Researcher: The target is a protein from Geodermatophilaceae with an HNH endonuclease signature motif, possibly just one domain of it, and the binder is a nanobody.

Target: MEVGHRQPTAKVRDAVLNRDGRCRYPDCERVASLDLDHIRPWRDDRPAAGQSAAENLQSLCREHHRAKHQLRWEVRMQPDGSIVWRNNLLDITATTRPGG

Starting nanobody: QVQLVESGGGSVQAGGSLRLSCAASGKGYEILQVGWFRQAPGKEREGVAALIFVDGKGYYADSVKGRFTVSLDNAKNTVYLQMNSLKPEDTALYYCAARAIPDTSTDPEDTDVYWGQGTQVTVSA

Here is the predicted structure of the unmutated complex.
């Protein structure tokens, strides 16, 4: 699915929210009022296409969306749909799986 | 500017307990996370335990799980490391580090890391 803008389409948004089921921050169970977070951060110096595709988006509650940036979490999606969170300062890694 | 002061180190026999404190001061800053680290002579520094304030959860290295507990006293702006069932291999200089952001910042990535000077823990057989 191609997306030519930073904001994902409604179809992509719905797919990501349904895939995730909840906030994907480690151990968070928030299911409502979720933001869509770019897993690889948006880059203005790169073509827009693909940057807001579902495989580069995750659902985060606002508190954890802010925390991802504040704590400099490194985040990546695995082929099986799990998302790995790594905090380099603390040398910790945590994994979340898609909700059911 | 954030300042960290560790205390509570000392000497104990194997099987004993100690509680380390990391007191943070820094008017106009919000502490976001605190990590405990240790370094023994001739070895690389390693992460031991951490507290991420937004989730309130402690994280631990495998070598200390079940023996060490991290906690926060918000009123004193102090993070504790409770160390139980101490072993000689826990002997090291223990440091805390914190990531903090100015209260006035509008940029969530406007954070810095601050280190304490360390407190010695010695566990004799």
């Amino acid at each position: 699915m191609e997306v030519g803008h930073r904001q994902p389409t409604a179809k992509v948004r719905d797919a990501v929210l349904n895939r995730d089921g909840r906030c994907r921050y480690p151990d968070c169970e928030r299911v409502a009022s979720l933001d869509l977070d770019h897993i690889r951060p948006w880059r203005d110096d790169r073509p827009a296409a693909g940057q807001s595709a579902a495989e580069n988006l995750q659902s985060l509650c606002r508190e954890h969306h802010r925390a991802k940036h504040q704590l400099r979490w490194e985040v990546r999606m695995q082929p099986d749909g799990s998302i790995v969170w790594r905090n380099n300062l603390l040398d910790i890694t945590a994994t979340t799986r898609p909700g059911g | 500017q954030v300042q960290l002061v560790e205390s509570g180190g000392g000497s104990v026999q194997a099987g004993g307990s100690l509680r380390l404190s990391c007191a943070a001061s820094g008017k106009g800053y919000e502490i976001l996370q605190v990590g405990w680290f240790r370094q023994a002579p001739g070895k690389e520094r390693e992460g031991v335990a951490a507290l991420i304030f937004v989730d309130g959860k402690g994280y631990y290295a495998d070598s200390v799980k079940g023996r060490f507990t991290v906690s926060l006293d918000n009123a004193k702006n102090t993070v504790y490391l409770q160390m139980n069932s101490l072993k000689p291999e826990d002997t090291a200089l223990y440091y805390c580090a914190a990531r903090a952001i100015p209260d006035t910042s509008t940029d969530p990535e406007d954070t810095d890391v601050y280190w304490g000077q360390g407190t010695q823990v010695t566990v004799s057989a």

Where is the site?

Modeller: It spans the target's helical stretch from E63 to L71, then R72 and W73, the region from N87 to I92, and loop residues Y25 and D27. Nanobody numbering is sequential, not an antibody scheme. Every structure and outcome here is computed, and none is measured.

Researcher: Mutations are always in the binder, and each variant is compared with the working design, the best so far. What does P108->D do? This CDR3 proline rests against the target's H69.

Modeller: By the model, the variant is more likely to bind, and it becomes the working design. The aspartate forms a salt bridge with the target's R66 and a hydrogen bond with Q70. Those polar pairings, which proline cannot offer, probably explain the gain.

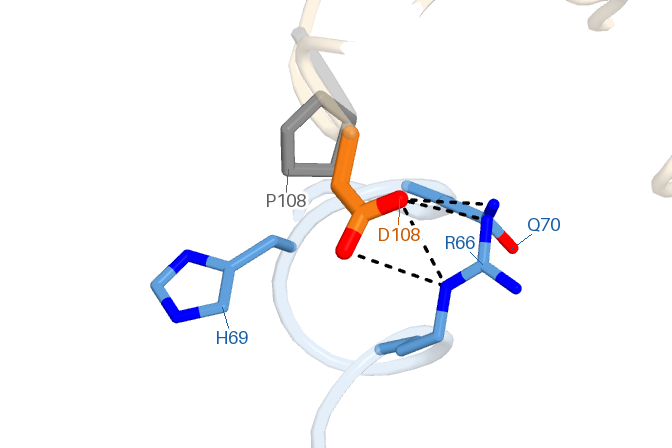
P108->D beside the target's R66, H69 and Q70, with the old side chain gray, the new one orange and target residues blue. Here and below, any dashes link polar atoms that lie close in one sampled model; the text follows the consensus of the predictions, so the two can differ.

Researcher: And V34->W, where the CDR1 valine only grazes the target's L90?

Modeller: The model rates it less likely to bind, so valine stays. Tryptophan also just brushes L90, while the binder's I52 picks up L71. The contacts don't explain the decline.

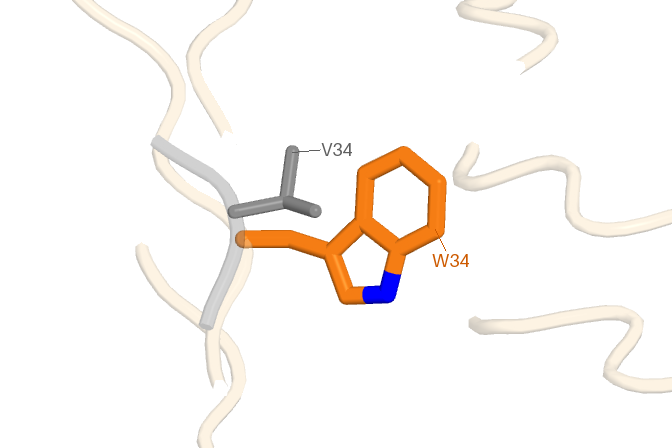
V34->W, with no target residue near enough to draw.

Researcher: R99 in CDR3 lies against the target's L71 and R72, putting two positive charges close together. What about R99->Y?

Modeller: Binding is less likely by the model, and the mutation is dropped. Tyrosine removes the charge pairing and touches L71 and L89, but the binder's Q33 and I52 lose L90, and V113 loses L89. The ring may disturb the surrounding packing.

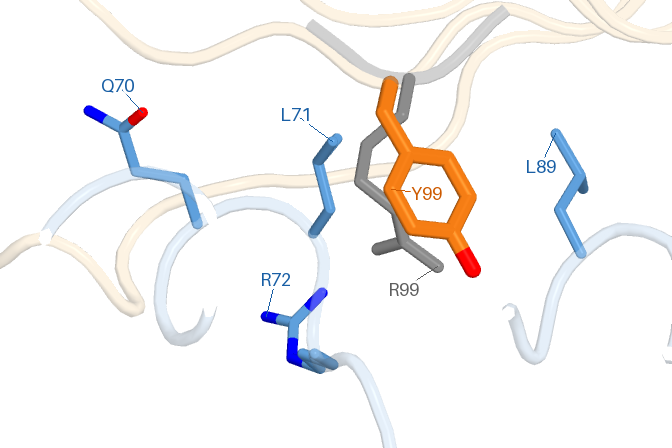
R99->Y with the target's Q70, L71, R72 and L89.

Researcher: How about E109->Y? This CDR3 glutamate leans on and hydrogen-bonds to the target's H69, and its backbone bonds to R72.

Modeller: This one is more likely to bind in the model and is carried forward. Tyrosine keeps all those interactions, and the binder's I101 reaches Q70, though Q33 loses L89. A large uncharged side chain may suit H69 better than a carboxylate does.

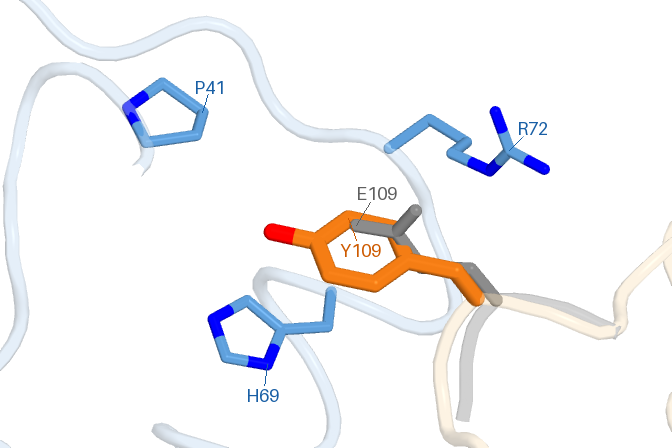
E109->Y with the target's P41, H69 and R72.

Researcher: In CDR2, I52 touches the target's W73 and L90, and V54 touches E63 and H64. What comes of I52->V + V54->I?

Modeller: The pair is predicted to be less likely to bind and is set aside. V52 makes only glancing contacts, while I54 sits against E63 and A67. Shortening residue 52 may loosen the packing, but the two effects can't be separated.

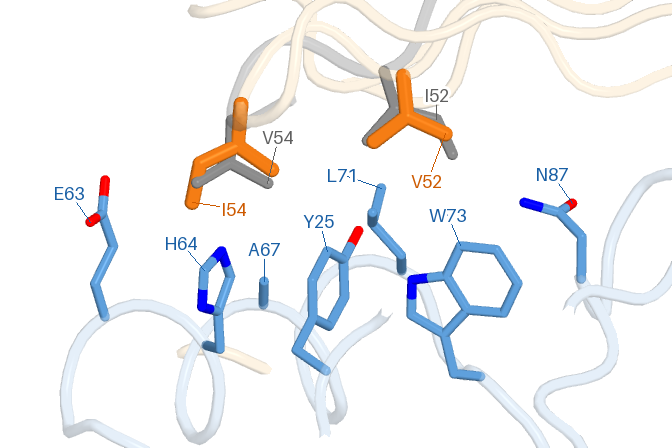
I52->V + V54->I among the target's Y25, E63, H64, A67, L71, W73 and N87.

Researcher: D55 in CDR2 packs against the target's Y25 and hydrogen-bonds to it. What happens with D55->N?

Modeller: The modelled chance of binding falls, so aspartate remains. Asparagine loses the hydrogen bond and merely skims Y25 and P26. Since the two side chains are similar in size, the carboxylate itself seems to matter.

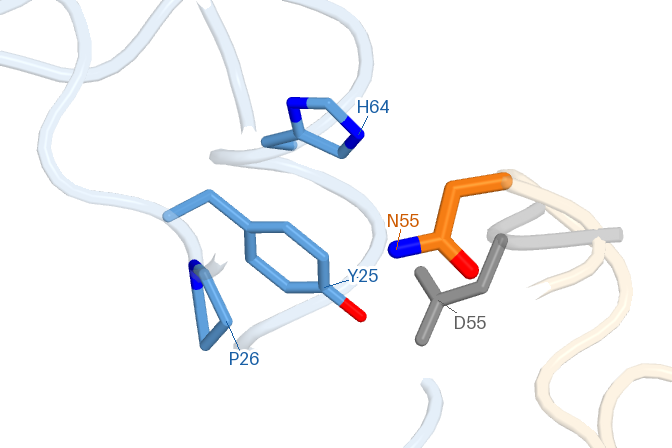
D55->N near the target's Y25, P26 and H64.

Researcher: What about I52->F, replacing the isoleucine that meets the target's W73 and L90?

Modeller: It comes out less likely to bind by the model and isn't kept. Phenylalanine adds L71 and N87, but the binder's L32 loses L71, Q33 loses L90, and D55 loses its bond to Y25. The ring probably makes room at its neighbours' expense.

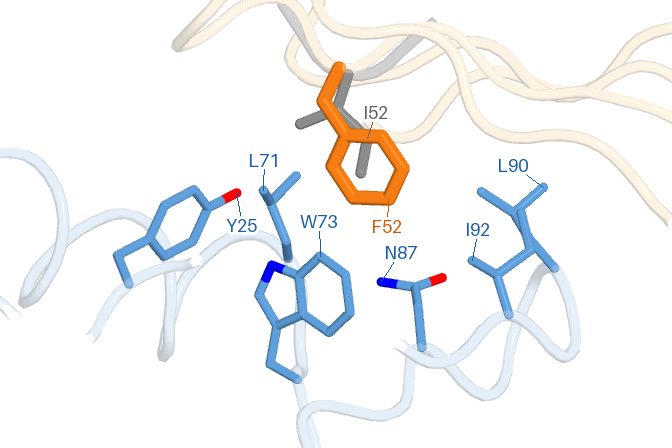
I52->F with the target's Y25, L71, W73, N87, L90 and I92.

Researcher: L32 in CDR1 lies on the target's Q70 and L71. How does L32->F fare?

Modeller: The prediction makes binding less likely, so leucine stays. Phenylalanine touches the same two residues. The binder's I101 loses Q70 while other neighbours gain contacts, which leaves no clear explanation.

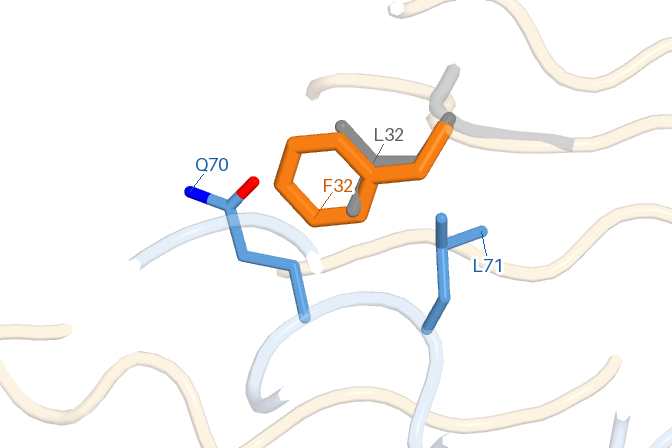
L32->F against the target's Q70 and L71.

Researcher: And Y59->L + R99->Y? Y59 in CDR2 touches the target's I92, and R99 still sits by L71 and R72.

Modeller: By the model, this is about as likely to bind as the working design, which stands. L59 reaches W73 and N87 as well as I92, and Y99 again meets L71 and L89. Leucine may offset the tyrosine's cost, although residue 109 has also changed since R99->Y appeared alone.

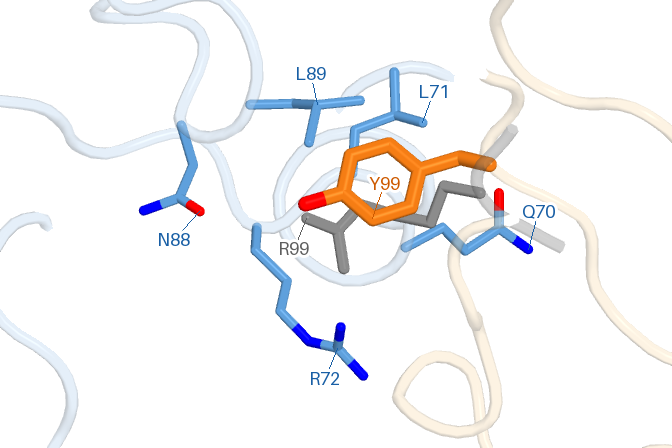
The R99->Y mutation of this pair, with the target's Q70, L71, R72, N88 and L89.

Researcher: What does D55->F do, given the aspartate's hydrogen bond to the target's Y25?

Modeller: The model finds it far less likely to bind, and it is discarded. The ring spreads over Y25, E63, H64 and A67 but cannot make that bond, and the binder's V54 loses H64. Extra surface contact apparently doesn't replace a small charged group here.

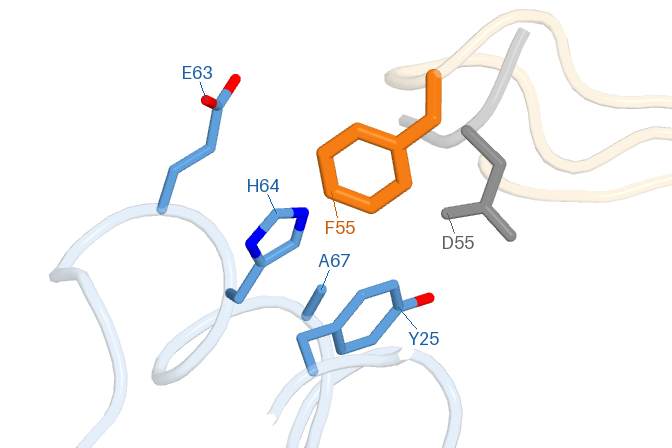
D55->F among the target's Y25, E63, H64 and A67.

Researcher: What about Y59->L + R99->I, replacing the tyrosine on the target's I92 and the arginine by L71 and R72?

Modeller: Predicted binding becomes more likely, and both mutations join the working design. L59 packs against N87 and I92, and I99 against L71 and L89. The binder's I52 trades W73 for L71, and D55 now hydrogen-bonds to H64. Only residue 99 differs from the earlier pair, so isoleucine is favored over tyrosine in this setting. It plausibly fits the two leucines more compactly while also removing the repulsion with R72.

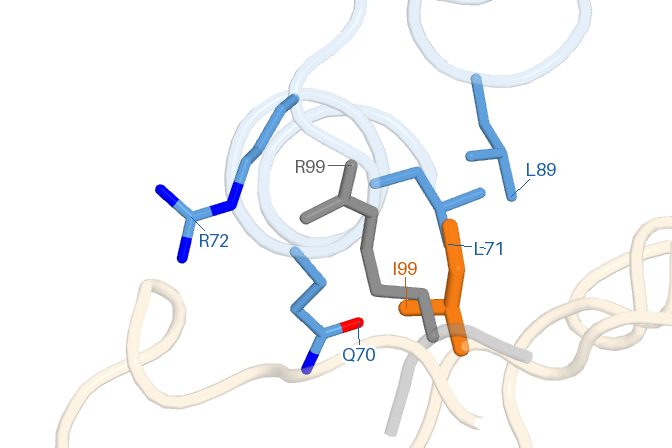
The R99->I mutation of this pair, with the target's Q70, L71, R72 and L89.

Researcher: L32 now touches just the target's Q70, while Y109 rests on H69 with a backbone bond to R72. What follows from L32->M + Y109->L?

Modeller: The modelled likelihood of binding is essentially unchanged, and neither is adopted. Both replacements keep the same contacts. Unless their effects cancel, residue 109 doesn't seem to need a ring.

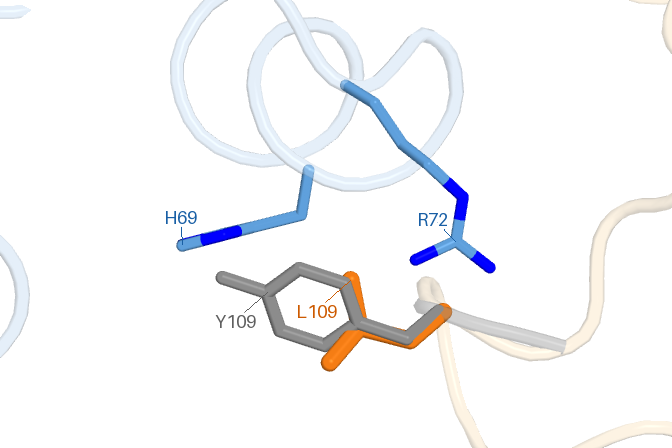
The Y109->L mutation of this pair, beside the target's H69 and R72.

Researcher: And T104->S, at a CDR3 position with no lasting target contact?

Modeller: Binding is about equally likely in the model, so threonine stays. Serine makes no stable contact either, so the missing methyl group probably matters little.

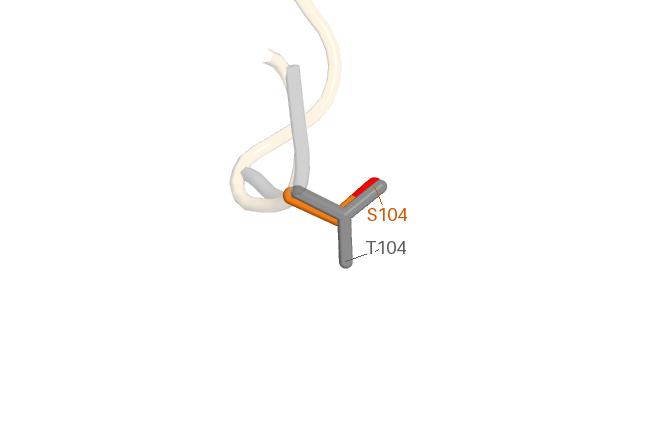
T104->S, with no target residue close enough to show.

Researcher: What about Y109->F, for the tyrosine lying on the target's H69?

Modeller: The model sees it as neither more nor less likely to bind, and tyrosine is retained. The H69 packing and the backbone bond to R72 persist, suggesting that the hydroxyl is dispensable.

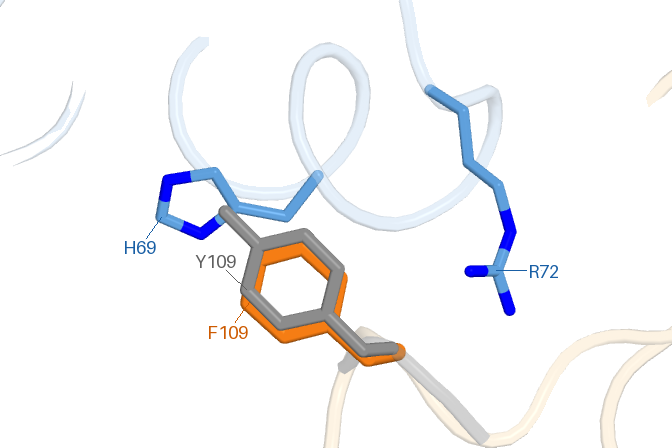
Y109->F next to the target's H69 and R72.

Researcher: In CDR2, A50 touches the target's L90 and I52 touches L71. How does A50->D + I52->N do?

Modeller: It is far less likely to bind by the model, and both are dropped. D50 still lies against L90, while N52 gives up L71 and hydrogen-bonds to Y25. The binder's L59 loses N87, and A61 loses I92. Polar groups probably sit poorly on this hydrophobic patch, though neither mutation can be singled out.

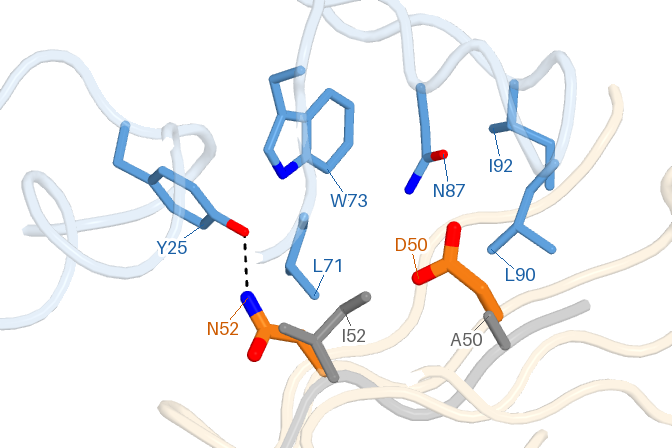
A50->D + I52->N with the target's Y25, L71, W73, N87, L90 and I92.

Researcher: T111 in CDR3 packs against the target's Q70, hydrogen-bonds to that residue's backbone, and uses its own backbone to bond to R72. What about T111->V?

Modeller: Its predicted chance of binding is much the same, so the working design holds. Valine keeps the Q70 packing but loses both bonds, and the binder's Y109 gains contact with R72. Either that compensates or the bonds contribute little.

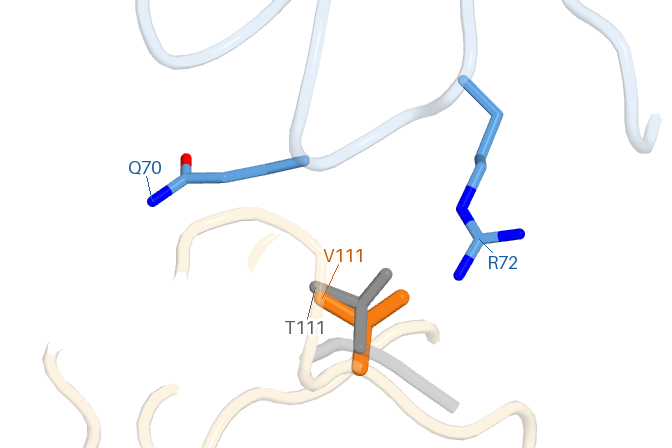
T111->V with the target's Q70 and R72.

Researcher: What of L32->T + D55->E? The leucine touches the target's Q70, and the aspartate hydrogen-bonds to H64.

Modeller: The model makes binding far less likely, and the pair is rejected. It cannot place the nanobody with confidence, so there are no reliable contacts to interpret. Glutamate may be too long, but the threonine could equally be responsible.

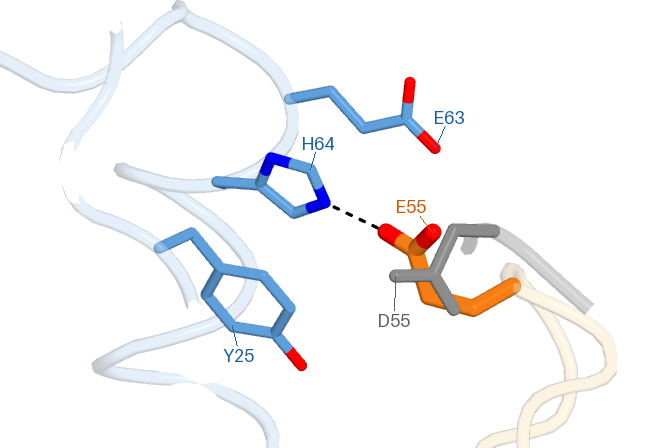
The D55->E mutation of this pair, with the target's Y25, E63 and H64.

Researcher: And Y109->W, where tyrosine has its H69 packing and backbone bond to the target's R72?

Modeller: It is roughly as likely to bind, by the model, and tyrosine stays. Tryptophan keeps both interactions and also leans on R72. The position appears to accept large uncharged side chains of several shapes.

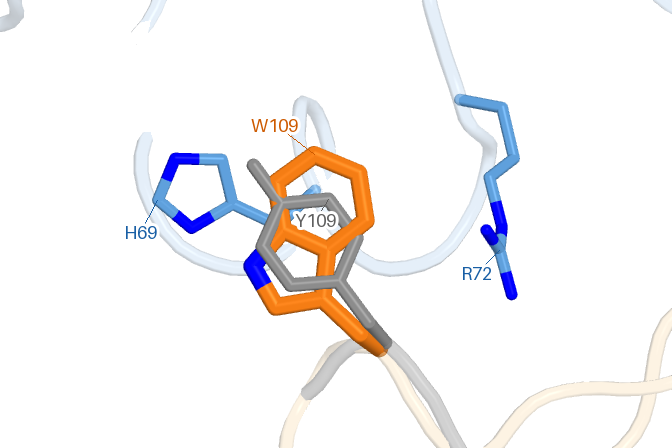
Y109->W against the target's H69 and R72.

Researcher: Which design is best overall?

Modeller: The one carrying Y59->L + R99->I + P108->D + E109->Y. By the model it is far more likely to bind than the starting nanobody, and its predicted interface is moderately confident.

Final design: QVQLVESGGGSVQAGGSLRLSCAASGKGYEILQVGWFRQAPGKEREGVAALIFVDGKGLYADSVKGRFTVSLDNAKNTVYLQMNSLKPEDTALYYCAAIAIPDTSTDDYDTDVYWGQGTQVTVSA

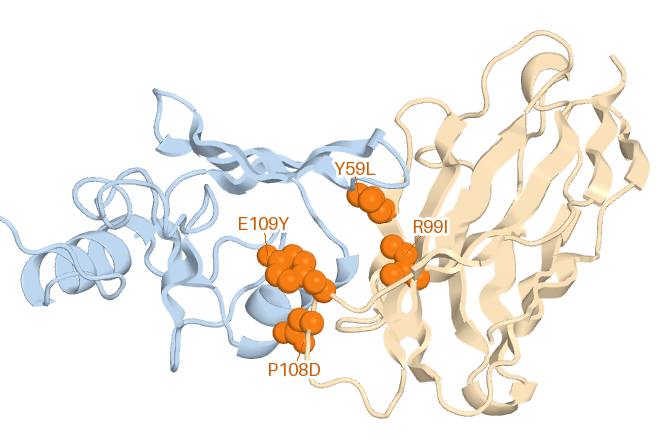
The final complex, with the target pale blue, the binder pale orange and side chains that differ from the start as orange spheres.

Researcher: So what does this target want from a binder?

Modeller: The predictions favor compact nonpolar side chains over the target's L71, L89, L90 and I92. The binder supplies A50, I52, L59 and I99, supported by framework residues F37, A61 and W115. The benefit of L59 and I99 appears as a pair.

Around that patch, they favor aspartate at binder position 108, pairing with the target's R66 and Q70, and aspartate at 55, near Y25 and H64. Position 109 suits a large uncharged residue on H69, with its backbone bonded to R72. The binder's Q33 and K57 add hydrogen bonds to N87 and the D27 backbone, though neither is varied. Positions 104 and 111 tolerate conservative swaps.

The predictions argue against replacing D55, against bulky rings at 32, 34, 52 or 99, and against making 50 and 52 polar together. A side chain that touches more of the target is not necessarily favored, especially when its neighbours lose their own contacts.